On this bacterial zinc-binding protein, the nanobody covers a mostly helical surface: a hydrophobic patch rich in methionine, alanine and leucine, bordered by charged residues, short loops and the C-terminal tail.

The target sequence: MSEKKSCCCSAAPKLLFACSGGADVGALADQVARKLTADGVAKMFCLAGIGGRVSGILKTTEAASKIVAIDGCPLNCARKSLEEAGFTDFGHVQLADLGFKKGESPVTEERVMTAAMAVAPHFANLS

The starting nanobody (VHH): EVQLAESGGGLVEPGGSLRLSCAASGRTSSIDSYGWGRQAPGKQRELVATINEGGYTMYVDSVKGRFTISRDNAKNTVYLQMNSLKPEDTAVYYCNAIILRSDGTLAASWGQGTQVTVSS

A model of the two together, with the target as the first chain:
């Protein structure tokens, strides 16, 4: 097998999908995904593209080495969107399980960091 | 209930090393993973490293190759070996534990933090 090209696809991406819903916990899920991207843990990807079956989004997601869905909304829109598009092997974090209640969890730096620390281990590699 | 206690912080010259420890107590059998975060003056707290039950580790880009996280499950302790320290590593370092509850849900616990100062 020859070497892979050295372009953007030389390493399979680690992807995050956040529900990004309208409630405070949806905003929190969104900000957690962006924090993990900024810190270099993974790359936030477009959940709307999963829902809309956008070909390029699906193909990149199929090629991912790791997928994690973050839901702030009780309806688990990120998880369900991935499942409906045929993805079954991904990590899932529901912010309510970390004690963040809808309507009582405005986005703060401390809350973003706490949730990010709960999500980050899903991207861990054997050392 | 899990309690975390950090230790090992201090003052060190650039290029030096420190080893942080975090001892967990309470319901430690439920801990799924440990991690370290840090907060520099005037900055947001950032991720540093995590280690899960299976020994899998994650490091943020700014510390890769310099910091090593490890755990001793018999002692319920996680360590952060920090080498080649730089002034920009100056921060309060916080230990974190992610707890897997019996219903499959997660919870987080944080320590009170330990100061690391790298003076140039």

All structures and binding effects here are computed, with nothing measured. Residues are numbered sequentially along each chain, not by an antibody scheme. Each design is made from the baseline, the best design so far, and compared with it.

Could Y56L/L106F weaken the interaction? The binder's Y56, in CDR2, lies against target A124, N125 and L126, while its L106, in CDR3, rests on target L98.

Result: Unlikely; predicted binding stays similar, and the baseline stands. L56 keeps only target L126, and F106 still meets target L98. Unless the two effects cancel, both positions seem to tolerate a change of size.

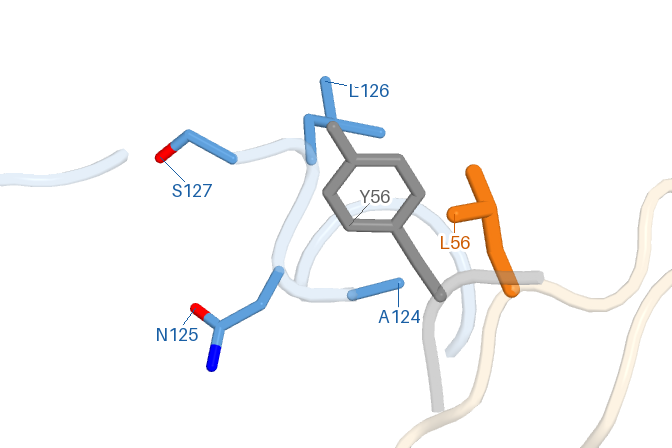
Y56L beside target A124, N125, L126 and S127, with the old side chain gray, the new one orange and target residues blue. These views use one predicted model apiece and draw its polar contacts as dashes; the description keeps to bonds found in a majority of the models.

Is M58D affinity-enhancing, affinity-reducing or neutral? The binder's M58, in CDR2, sits against target V41 and A124.

Result: Affinity-reducing, by prediction, and it is dropped. The variant cannot be placed reliably on the target, so its contacts are unknown. A short, charged aspartate is probably a poor substitute for methionine between nonpolar side chains.

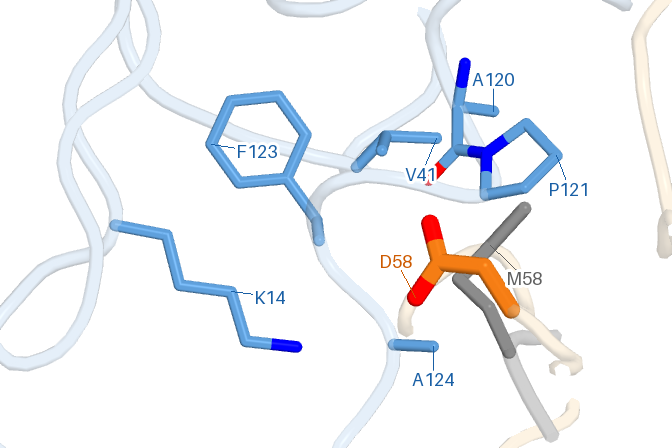
M58D among target K14, V41, A120, P121, F123 and A124.

If you tried T50A/I98L, what would you anticipate? The binder's T50, in CDR2, touches target M117, and its I98, in CDR3, touches target M117 and A118.

Result: A decline in predicted binding, so neither is kept. The binder shifts to a different pose, with A50 still on target M117 but its L98 only grazing target T114. Isoleucine's branching may fit this helix better than leucine's, though either replacement could be responsible.

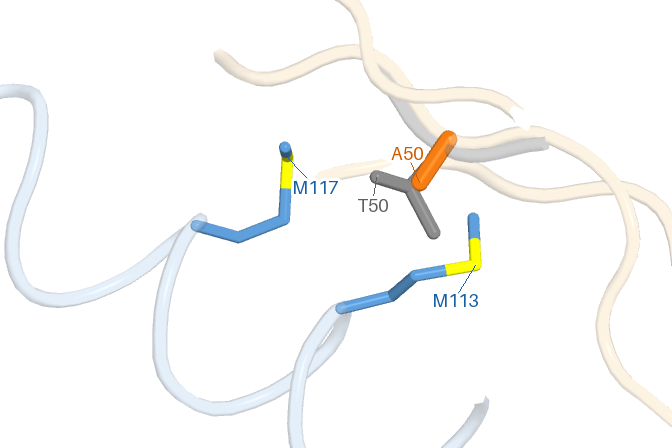
T50A near target M113 and M117, with the old binder laid onto the new pose.

Could T105S/L106E weaken the interaction? These CDR3 neighbors contact target D97 and L98, respectively.

Result: Unlikely; binding is expected to stay similar, and the baseline is unchanged. S105 only brushes target D97, while E106 forms a backbone-to-backbone hydrogen bond with it and still leans on target L98. Glutamate's methylene groups may supply some of the packing that leucine did.

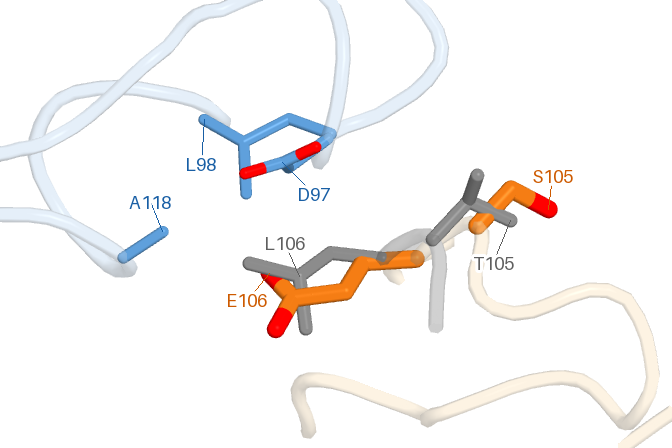
T105S/L106E near target D97, L98 and A118, with the old binder overlaid on the new pose.

How would you classify A107I: affinity-enhancing, affinity-reducing or neutral? The binder's A107, in CDR3, has no consistent contact with the target.

Result: Neutral in the prediction, and it is not carried forward. I107 just reaches target T114, probably burying too little of its extra hydrophobic surface to matter.

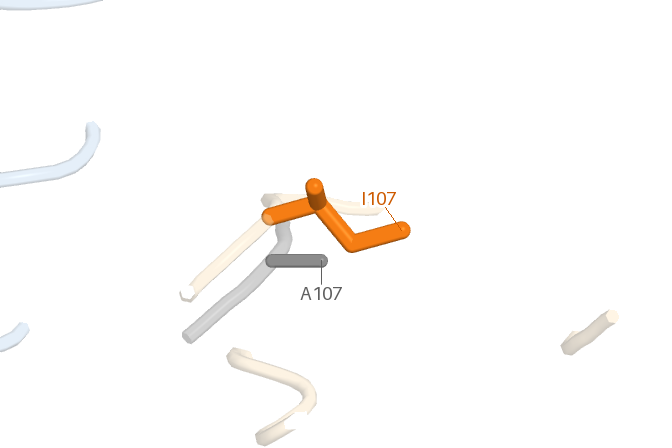
A107I, with the old binder laid onto the new pose and no target residue close enough to draw.

What would you expect from G35M/T50N? The binder's G35, in CDR1, makes glancing contact with target M117, the residue its T50 rests on.

Result: A decline in computed binding, and the pair is discarded. No dependable pose emerges. Adding a long side chain and a polar amide beside the same target methionine may crowd it, but the two effects cannot be separated.

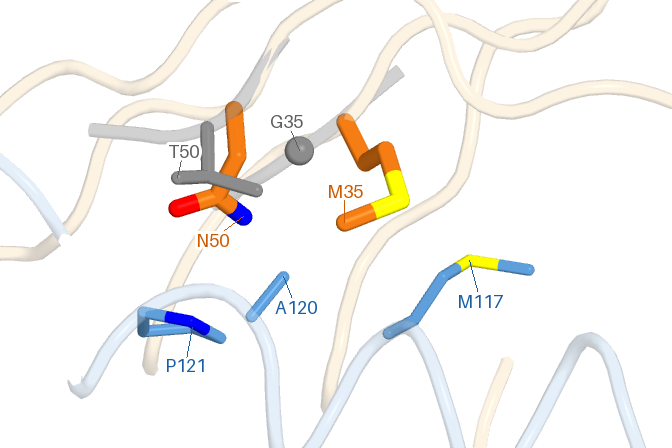
G35M/T50N beside target M117, A120 and P121.

Could G55Y/L106Q weaken the interaction? The binder's G55, in CDR2, makes a backbone hydrogen bond to target S127, and its L106 lies on target L98.

Result: Unlikely; the pair is predicted to strengthen it, and this becomes the baseline. Y55 gives up the hydrogen bond and lightly touches target L126. Q106 stays on target L98 and adds a backbone-to-backbone hydrogen bond with target D97, while the binder's framework L47 picks up target L36. Both gains also appear with the neutral T105S/L106E, so the contacts do not fully explain the improvement, and neither replacement can take sole credit.

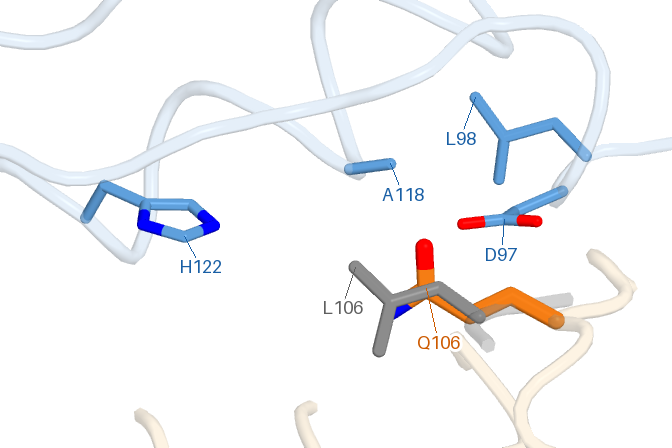
L106Q among target D97, L98, A118 and H122.

Would you call T50Y affinity-enhancing, affinity-reducing or neutral? In this baseline, the binder's T50 sits against target P121.

Result: Strongly affinity-reducing, as modelled, so threonine stays. The variant has no trustworthy placement. The likely problem is space, with a large aromatic ring replacing a small side chain already close to the target helix.

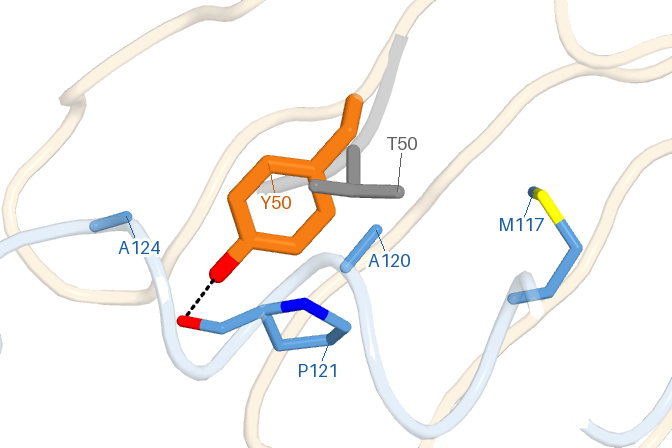
T50Y beside target M117, A120, P121 and A124.

If you tried M58F, what outcome would you anticipate? The binder's M58 still contacts target V41 and A124.

Result: A decline in predicted binding, and the baseline holds. F58 keeps both partners and adds target A120, P121 and F123, but the binder's L47 loses its packing against target K35, L36 and A116. A rigid ring may prop the binder into a poorer overall fit where flexible methionine adapts. More contacts at one position need not make a better interface.

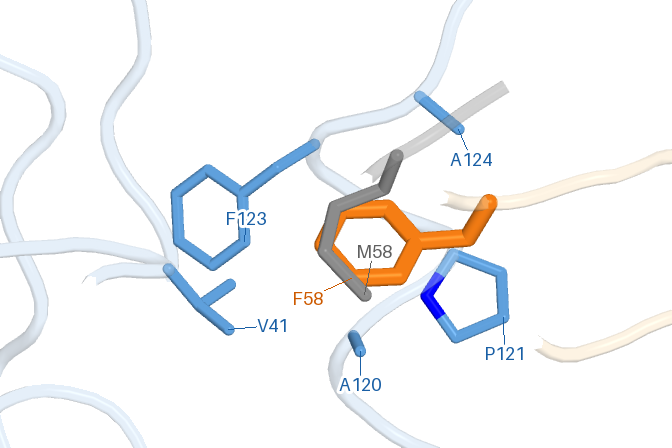
M58F among target V41, A120, P121, F123 and A124.

Could G35F/Y56L weaken the interaction? The binder's G35 skims target M117, and its Y56 lies along target A124, N125 and L126.

Result: Yes, the predicted weakening is large, and neither is kept. F35 presses on target M117, and L56 only brushes target A124 and N125. In the framework, Q44 loses target E109 and L47 loses target K35 and L36. Since Y56L is tolerated alongside L106F, bulk at binder position 35 is the likelier cause, though it is not tested alone.

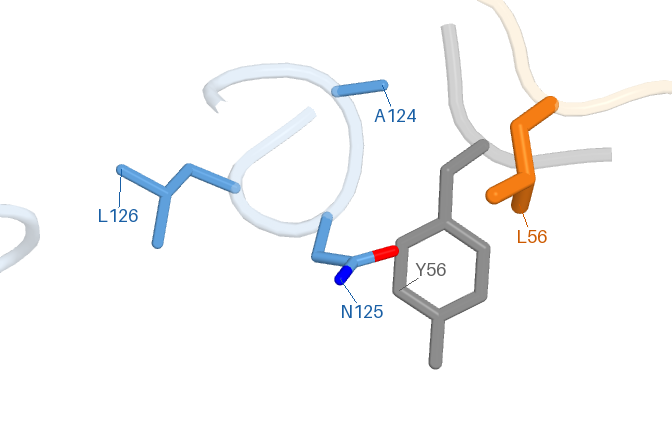
Y56L beside target A124, N125 and L126.

Is M58K affinity-enhancing, affinity-reducing or neutral? Lysine replaces the binder methionine that touches target V41 and A124.

Result: Affinity-reducing by a wide predicted margin, so methionine remains. There is no reliable pose to inspect. With both charges faring poorly, the cost of stripping water from a charged group in a nonpolar site is a plausible reason, and M58F suggests that shape matters too.

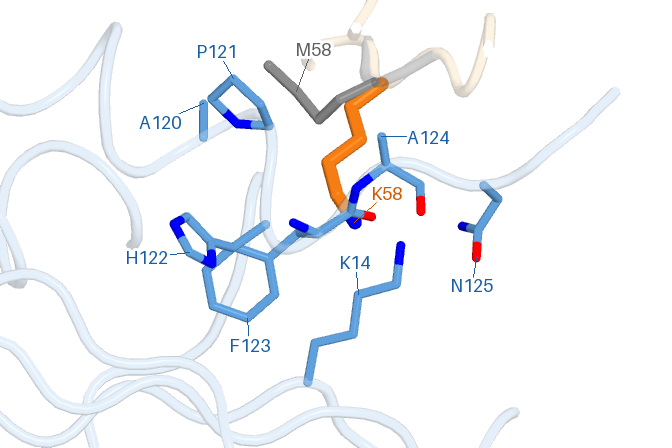
M58K near target K14, A120, P121, F123 and A124, with the variant laid onto the earlier design's pose.

What would you anticipate from Y56Q/Q106I? The binder's Y56 contacts target A124, N125 and L126, while its Q106 touches target L98 and shares a backbone hydrogen bond with target D97.

Result: An improvement in predicted binding, and both join the baseline. Q56 keeps only target L126. I106 moves its backbone hydrogen bond to target L98 and nestles against target L98, F100 and T114. The binder's T105 also reaches target L98, and its D61 gains a backbone-to-backbone hydrogen bond with target G40, although its L47 loses target K35, L36 and A116. Isoleucine's branched, nonpolar shape may seat CDR3 better, but Y56Q could contribute as well.

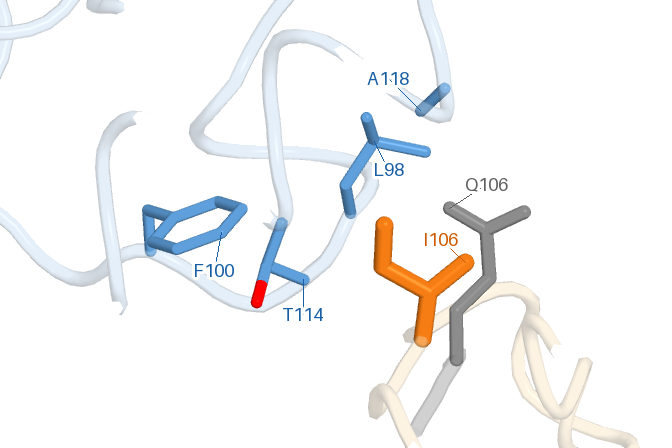
Q106I among target L98, F100, T114 and A118, with the old binder overlaid on the new pose.

Could A108S weaken the interaction? The binder's A108, in CDR3, rests on target T114.

Result: Unlikely; it is expected to strengthen it, and the baseline now includes it. S108 stays on target T114, while the binder's E46 gains packing against target D39 and its L47 recovers target K35 and L36. A small hydroxyl group may suit a threonine neighbor, but no hydrogen bond between them appears in this model, so the benefit may come from subtle reseating of the framework.

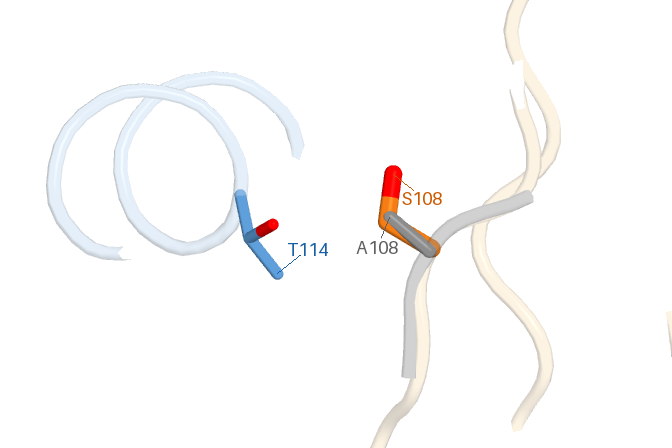
A108S beside target T114.

How would you classify G35F/Y55L: affinity-enhancing, affinity-reducing or neutral? The binder's G35 and Y55 make only light contact, with target M117 and S127, respectively.

Result: Sharply affinity-reducing in the prediction, and the pair is dropped. F35 lies against target M113 and M117, and L55 makes a backbone hydrogen bond to target S127. Target T114 gains packing from the binder's I106 and a hydrogen bond from its S108, but the framework contacts that came with A108S disappear. Both designs containing G35F fall steeply, suggesting that the ring acts as a wedge, though losing Y55 may also matter.

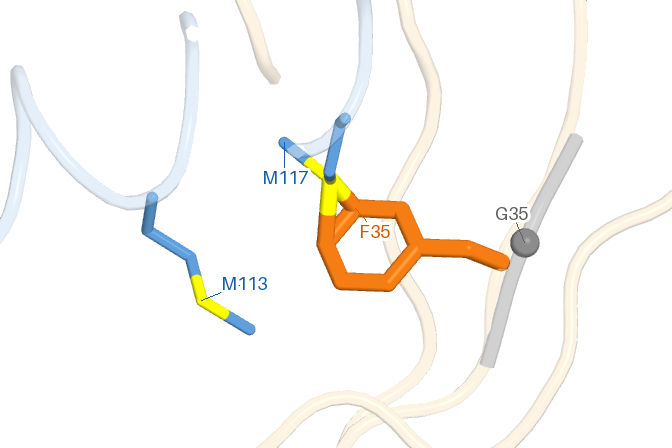
G35F beside target M113 and M117.

If you tried N96F, what would you expect? The binder's N96, in CDR3, sits against target M117.

Result: A decline in computed binding, so asparagine stays. F96 still touches target M117, and the binder's S108 gains a hydrogen bond to target T114, but its L47 loses packing against target K35, L36 and D39. An aromatic ring often pairs well with methionine, yet here its bulk probably nudges the framework out of place.

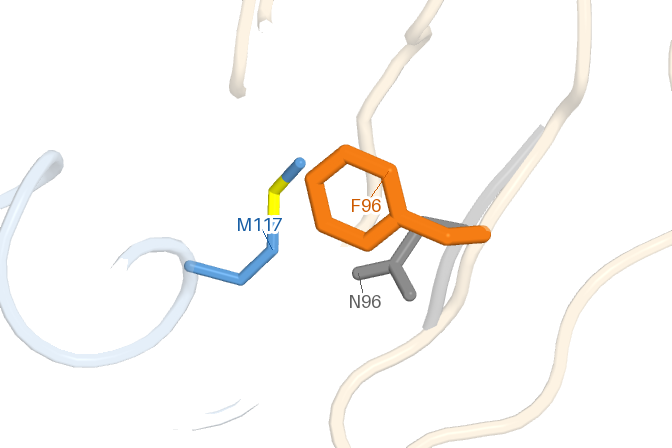
N96F beside target M117.

The best design overall carries G55Y/Y56Q/L106I/A108S. It is predicted to bind far better than the starting nanobody, and its interface is modelled with confidence.

Its sequence: EVQLAESGGGLVEPGGSLRLSCAASGRTSSIDSYGWGRQAPGKQRELVATINEGYQTMYVDSVKGRFTISRDNAKNTVYLQMNSLKPEDTAVYYCNAIILRSDGTIASSWGQGTQVTVSS

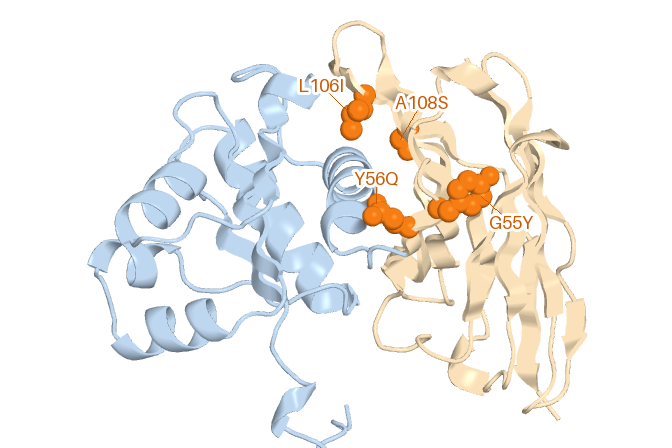
The whole final complex, with the target pale blue, the binder pale orange and the side chains that differ from the start as orange spheres.

So what does this target want? The predictions favor a binder that fits closely around the helix bearing target M113 and M117, using L47, N96, I98 and W110, with T50 alongside at target P121. The binder's framework adds backbone hydrogen bonds from R45, L47 and D61 to target K35, D39 and G40. In CDR2, T57 pairs with the backbone of target N125, and flexible, nonpolar methionine is the best residue tried at position 58, facing target V41, A120, F123 and A124.

The predicted gains come from replacements around that core. Serine at binder position 108, against target T114, is the only one shown to help by itself. Isoleucine at 106, against target L98 and F100, is favored together with glutamine at 56, and tyrosine at 55 likewise arrives as part of a pair. The predictions argue against a charge or a phenyl ring at binder position 58 and aromatic bulk at 50 or 96. On the evidence of paired replacements, they also discourage putting a large side chain in place of the binder's G35 or disturbing its T50 and I98 together.